Side-chain edits in a minibinder against an InsH transposase domain

The target was a bacterial transposase InsH N-terminal domain-containing protein, with the sequence: MRQTINPQMQLGEVDISAITFNPKSRDDIPRLLRGLQHIWITPDLRHRVFQVLENIIPASRHNGRPGMDLWNILVFGTLRLVTNCDYDRLQELANEHGTLRKMLGHGPYCTHTYHIQTLQDNISLFTPEILDQINQVTVDAGHQLVKKKMSRYMAVPIRS

The starting design was a 64-residue minibinder: QEEEEEEVEEAYQLVDEFEEIWDRIKREDDDDDDDDDRWRRMKRRLKLLLKNLDLIYEIYERDQ

The two are predicted to dock like this:
């Protein structure tokens, strides 16, 4: 199967939009990663979610690399919530779970590994306030998409 | 015309679903316990977030 790389969907070495999930899986991790994929591939939503992360987590860096650092906080923070795993298990997932590694932007030959302290640091930065604000922007984005769809019905061009 | 009516009805259903999710988030903030419920509250909010993301993607996919 030939993969088409879309630069707008690229995170690190990975085209996030090309990640596939087992449609029969009822596991929490595939469901989480599919939701994170949806954030990434929806440009307006991605932008608003990153705005939330930047506004709340400014101490990490303002030097123009918020994408990977902020994204990792979101991924690991939500992963901890979904799995209830201790940090040893989270480290094993971060270093061995193929689809999770793709969601973190690691290609098939990437040798990057995560230390437990890095996971602890990232997860500690993911707060209830961040989750609440992401929910807020997601609801607002949903309303805007529905409103735009309805507006296209009502605004049928008559002639100019 | 029938196609337009179906799409309008679908959009109303999506708006209603988003409003219900939003109302649930606000009710759960008011009813939550202080201790163990912080963890459960975050899990519920994450589940609602994932549901919202599925609905948004469904809308986005159909527009492509």
């Amino acid at each position: 199967m030939r993969q088409t790389i879309n630069p707008q969907m690229q995170l690190g070495e990975v085209d996030i939009s090309a990640i596939t999930f087992n449609p029969k899986s009822r596991d929490d991790i595939p469901r989480l990663l599919r939701g994170l994929q949806h954030i990434w591939i929806t440009p307006d939503l991605r932008h608003r979610v990153f705005q939330v992360l930047e506004n709340i987590i400014p101490a990490s860096r303002h030097n123009g690399r918020p994408g990977m650092d902020l994204w990792n906080i979101l991924v690991f923070g939500t992963l901890r919530l979904v799995t209830n795993c201790d940090y040893d298990r989270l480290q094993e997932l971060a270093n061995e779970h193929g689809t999770l590694r793709k969601m973190l932007g690691h290609g098939p030959y990437c040798t990057h590994t995560y230390h437990i302290q890095t996971l602890q640091d990232n997860i500690s930065l993911f707060t209830p306030e961040i989750l609440d604000q992401i929910n807020q922007v997601t609801v607002d984005a949903g309303h805007q998409l529905v409103k735009k769809k309805m507006s296209r019905y009502m605004a049928v061009p008559i002639r100019s | 015309q029938e196609e337009e009516e179906e799409e309008v009805e679908e959009a109303y259903q999506l708006v209603d679903e988003f409003e219900e999710i939003w109302d649930r988030i606000k009710r759960e903030d008011d009813d939550d316990d202080d201790d163990d419920d912080r963890w459960r509250r975050m899990k519920r909010r994450l589940k609602l977030l994932l549901k919202n993301l599925d609905l948004i993607y469904e809308i986005y996919e159909r527009d492509q």

The site was largely helical. The binder's first helix ran along the target from about D132 to Y153, while its second met target residues 32–41, 78–84 and 126–152. All structures and outcomes here were computed, and none was tested at the bench. Each variant was built on and compared with the parent, the best design up to that point.

V8L left the ranking about the same. Valine in the binder's first helix had rested against target Y153, and the longer leucine also reached M154, but binder L14 lost touch with target V146. The parent was retained.

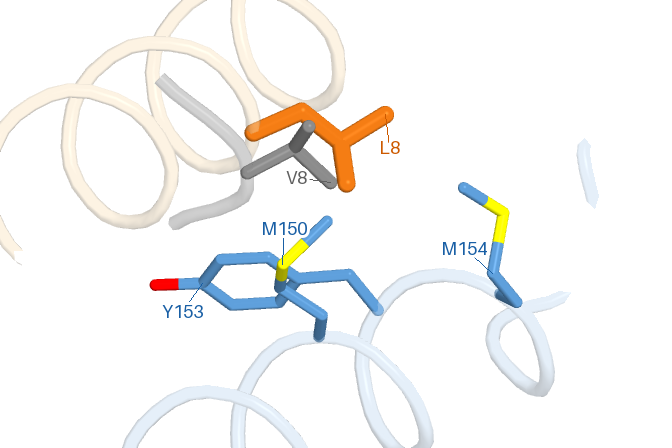
V8L near target M150, Y153 and M154, with the old binder laid onto the new pose, the old side chain gray, the new one orange and target residues blue. The close-ups each come from a single predicted structure, whose polar contacts are dashed; a bond that most other predictions lack is treated as absent in the text.

K43R also made little difference to the calculation and was not kept. Lysine in the second helix had touched target N84. Arginine preserved that contact and hydrogen-bonded to the backbone of target L81 and V82, although the first helix lost some packing.

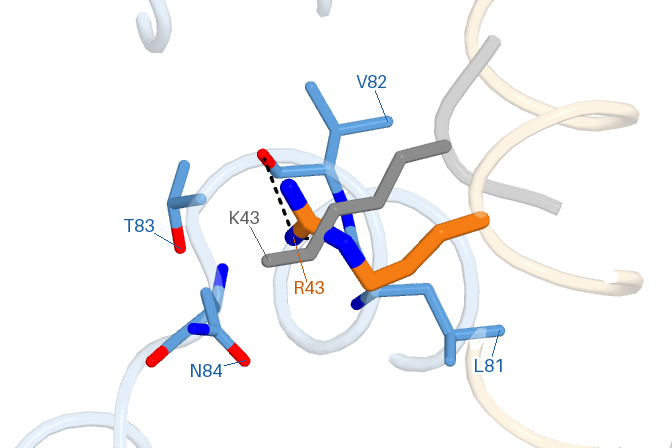
K43R with target L81, V82, T83 and N84.

A11P+L53R was predicted to destabilize the complex. Binder A11 had lain against target M150, a contact that proline did not sustain. Binder L53 had fitted against target G35, I39 and T138, whereas arginine lay against H38, I39 and L45. Proline disrupts helices and arginine brings charge to a mostly nonpolar patch, so either could have been responsible.

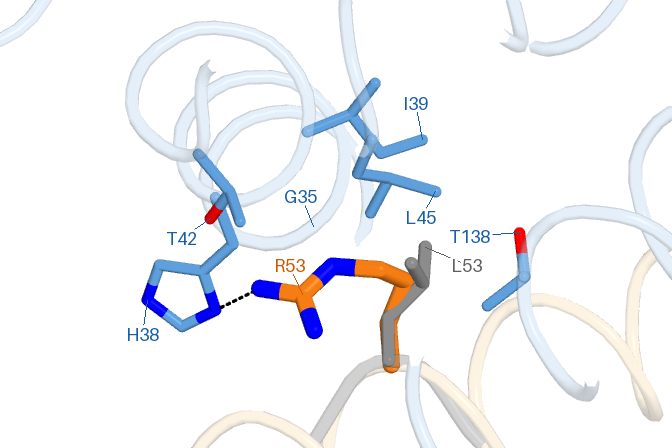
L53R with target G35, H38, I39, T42, L45 and T138.

With W39Y, predicted affinity was essentially unchanged, and the parent stood. Like tryptophan, tyrosine packed against target L81 and hydrogen-bonded to N84, while a backbone hydrogen bond replaced the packing on R80. Either aromatic ring with a polar group seemed to suit this second-helix position.

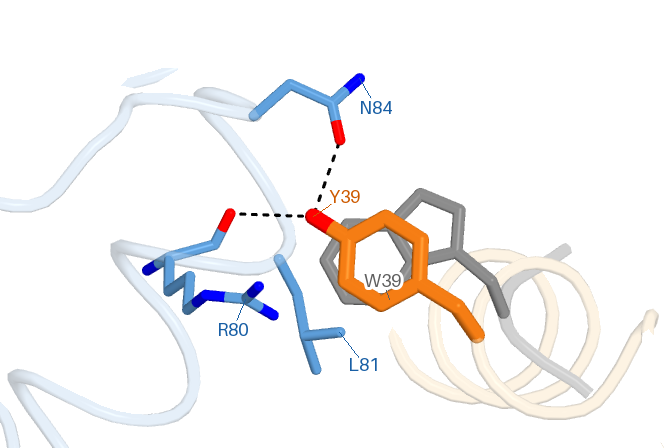
W39Y with target R80, L81 and N84.

E10R+L49Q ranked lower. Binder E10 had formed a salt bridge with target K149, and binder L49 had nestled against target I134, N135 and T138. The variant could not be placed reliably on the target. Charge repulsion at position 10 and a polar amide at 49 were both plausible causes.

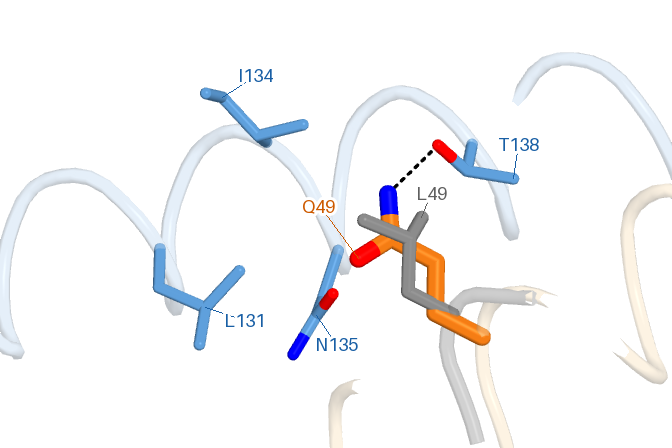
L49Q with target L131, I134, N135 and T138.

For V8L+I56H, the modelled interface improved, and this variant became the parent. Binder L8 now lay against target M150. In the second helix, isoleucine had offered only nonpolar contact with target T138, G142 and L145. Histidine packed against target H38, A141 and G142 and hydrogen-bonded to H38 and to the backbone of T138 and G142. Since V8L alone had been neutral, the gain probably came from this ring, which could both fill space and satisfy polar groups.

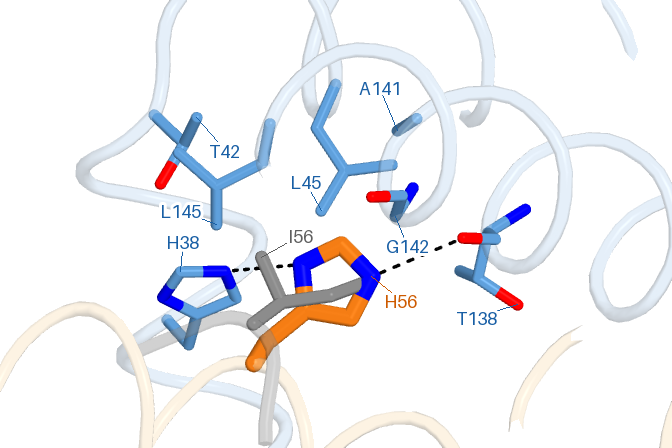
I56H with target H38, T42, L45, T138, A141, G142 and L145.

F18L ranked level with the new parent and was not adopted. Phenylalanine in the first helix had covered target V139, G142, H143 and V146, while leucine made no lasting contact. New contacts from binder L8, Y12 and V15 may have compensated for the missing ring.

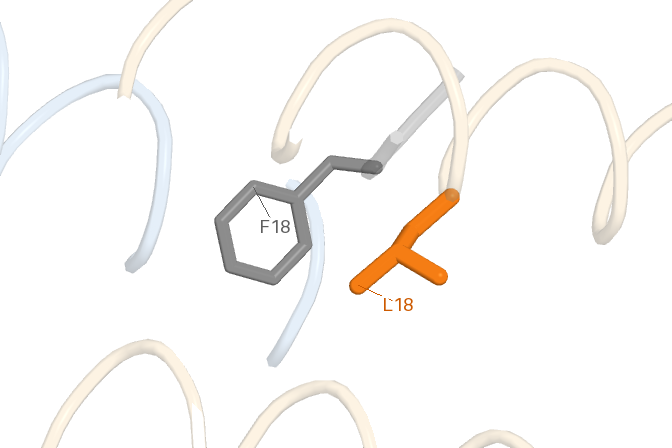
F18L, with the old binder laid onto the new pose and no target residue near enough to draw.

The calculation was similarly indifferent to L46F+L50D, and neither edit was carried forward. Binder L46 had touched target T78, L81 and V82; phenylalanine gave up V82 but extended to G77, F126 and L131. At binder position 50, aspartate exchanged packing on target R31 and L32 for a salt bridge with R31 and contact with V82. This part of the second helix apparently allowed more than one chemical solution.

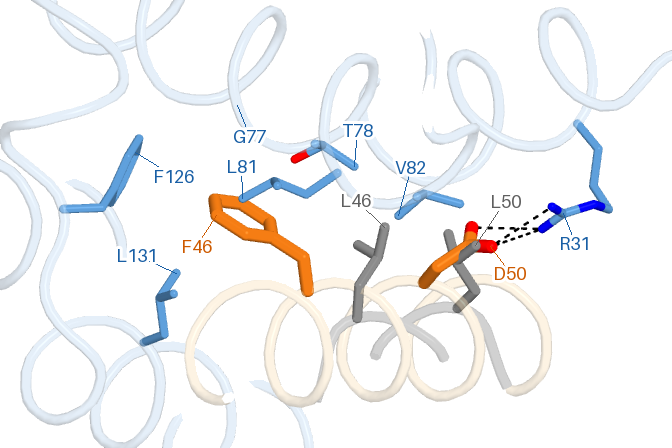
L46F+L50D with target R31, G77, T78, L81, V82, F126 and L131.

L50S+L53S was strongly disfavored by the calculation, which found no dependable binding position. The two binder leucines had covered target R31, L32, G35 and I39, a surface that small, polar serines would be expected to leave exposed. The earlier tolerance of L50D pointed toward position 53 as the more sensitive, though neither edit was tested alone.

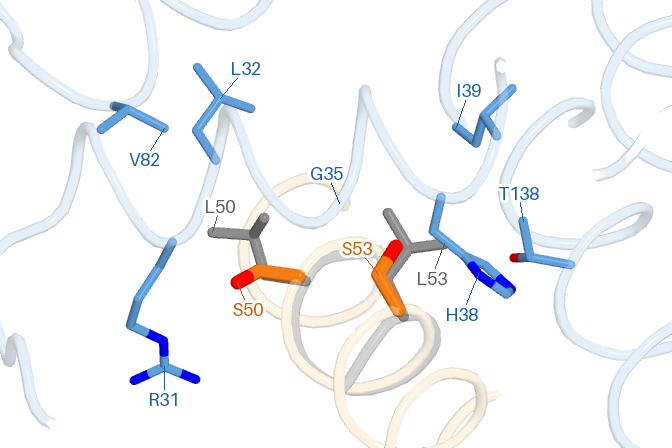
L50S+L53S with target R31, L32, G35, H38, I39, V82 and T138.

Predicted affinity decreased with L8Q+I59S. Glutamine at binder position 8 lay against target Y153 instead of M150, and serine at 59 only grazed target L145, on which isoleucine had rested. Both edits removed nonpolar packing toward the same end of the interface, a likely reason for the decline.

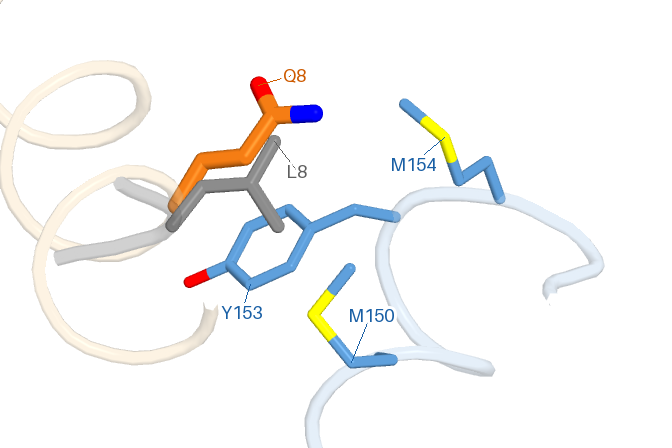
L8Q with target M150, Y153 and M154.

Y57I had no appreciable effect on the ranking, so tyrosine stayed. Isoleucine maintained the contact with target R34 and added H38, suggesting that this position late in the second helix did not require an aromatic ring.

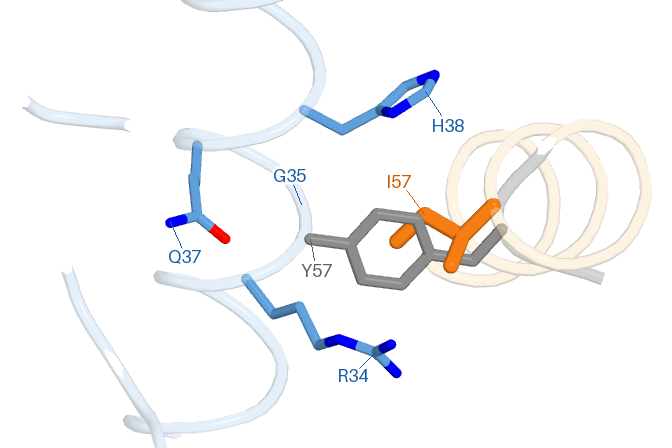
Y57I with target R34, G35, Q37 and H38.

With L8H+L49S, the modelled interface deteriorated sharply. Histidine at binder position 8 touched target Y153 in place of M150. Serine at 49 hydrogen-bonded to target N135 and still touched T138, but lost leucine's contact with I134, and the binder shifted on the target. A hydrogen bond may have been a poor substitute for nonpolar bulk, although L8H could have contributed.

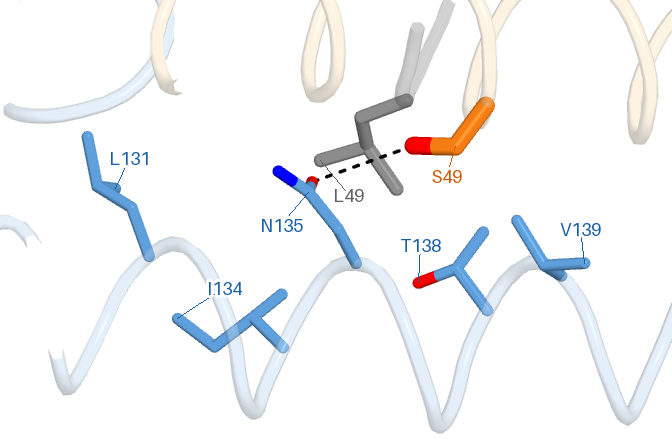
L49S with target L131, I134, N135, T138 and V139.

V15I was predicted to stabilize the complex and joined the parent. Valine in the first helix had touched target V146, and isoleucine spanned both V146 and M150. The extra carbon probably filled out this hydrophobic contact, enough to outweigh a lost hydrogen bond between binder E7 and target Y153.

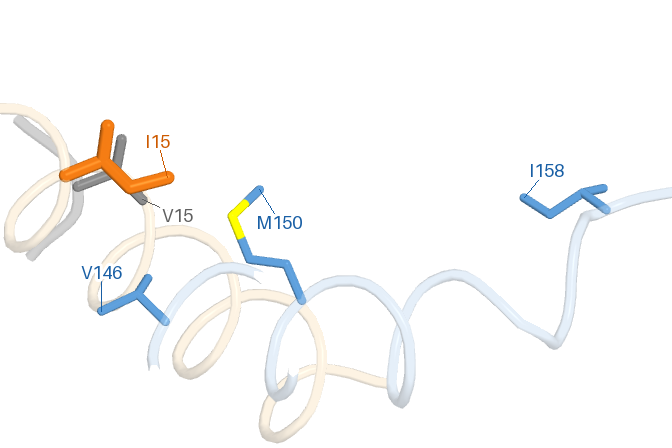
V15I with target V146, M150 and I158.

D32E+D54P ranked far lower. Binder D32 had sat near the like-charged target D132, and glutamate made no consistent contact. Proline at binder position 54 removed a salt bridge with target R31 and scarcely reached H38, while binder N52 lost its hydrogen bonds to target N135. Proline lacks the backbone NH that a helix needs, so distortion of the second helix was the likelier explanation.

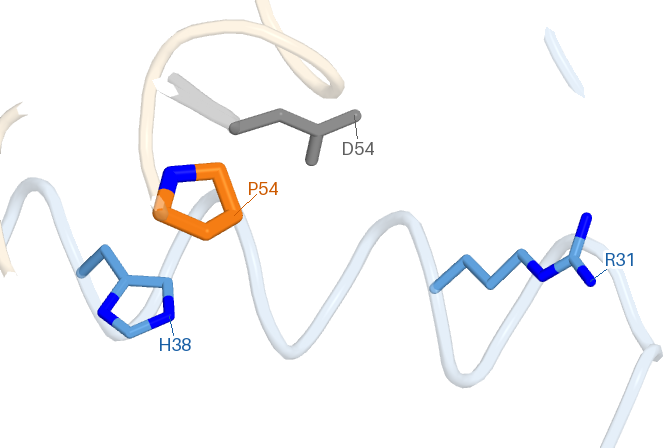
D54P with target R31 and H38.

L49V+L53Y brought a large decrease in predicted affinity, and the complex could no longer be modelled with confidence. Binder L49 had fitted against target I134 and N135, and binder L53 against target G35 and I39. Valine is shorter and less favorable in helices, while tyrosine is bulkier. Both retained hydrophobic character, which suggested that shape mattered at one or both positions.

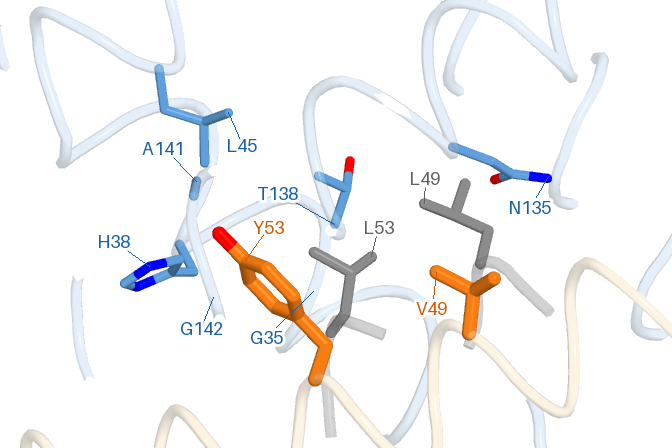
L49V+L53Y with target G35, H38, L45, N135, T138, A141 and G142.

M42L+H56D was disfavored by the calculation. Flexible methionine in the second helix had reached target L81, F126, T127, P128 and L131, but branched leucine missed F126 and L131. Aspartate at binder position 56 kept contact with target T138 and a backbone hydrogen bond to G142, yet lost histidine's interactions with H38. Either loss could account for the result.

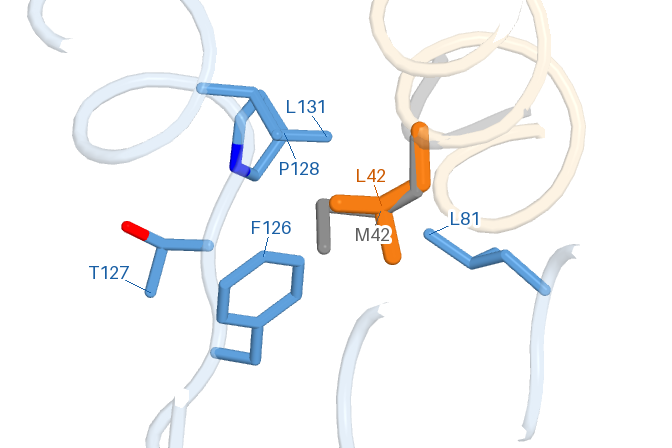
M42L with target L81, F126, T127, P128 and L131.

W22R+D29E ranked higher and replaced the parent. Tryptophan in the first helix had lain against target Q136 and V139. Arginine kept the V139 contact, presumably through its aliphatic stem, and formed a salt bridge with target D140. Binder E29, like the aspartate before it, remained near the negative target D132. The salt bridge was the more evident explanation, but the two edits were not separated.

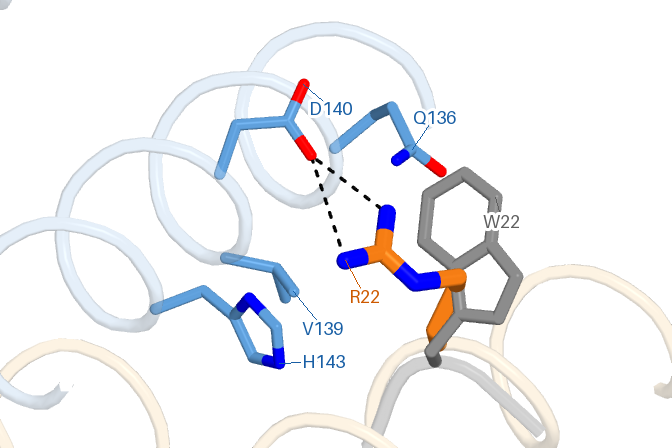
W22R with target Q136, V139, D140 and H143.

That variant was the best overall. Carrying V8L+V15I+W22R+D29E+I56H, it ranked far above the starting design and had a confidently predicted interface. Its sequence was: QEEEEEELEEAYQLIDEFEEIRDRIKREEDDDDDDDDRWRRMKRRLKLLLKNLDLHYEIYERDQ

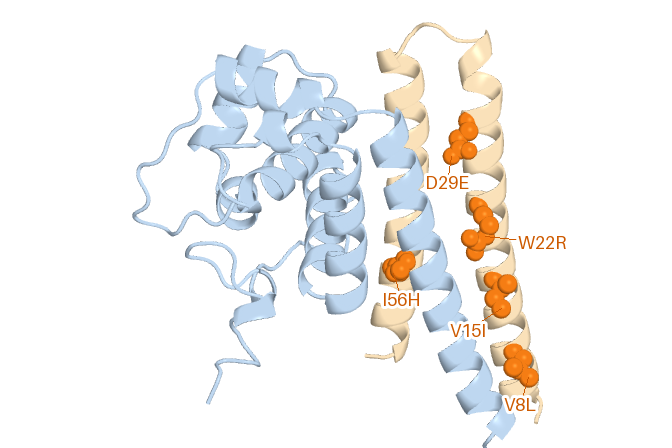
The whole final complex, with the target pale blue, the binder pale orange and side chains that differ from the start shown as orange spheres.

For this target, the predictions favored a nonpolar core on the binder's second helix: M42 near target F126 and L131, a leucine or phenylalanine at 46 near L81, L49 against I134, and L53 against G35 and I39. Every variant that replaced L49 or L53 ranked lower, although each carried a second edit. On the first helix, they favored isoleucine at 15 across target V146 and M150, with nonpolar residues at 8 and, on the second helix, 59 completing that end of the interface.

Polar side chains were favored where the target offered a partner, notably histidine at binder position 56 between target H38 and the T138–G142 backbone, and probably arginine at 22 beside target D140. The parent's D54 likewise paired with target R31. Binder positions 18, 39, 43, 50 and 57 each accepted a substitution with little predicted change. The calculations argued against proline within either helix, against small polar residues on hydrophobic patches, and against changing the size or polarity of the leucines at 49 and 53.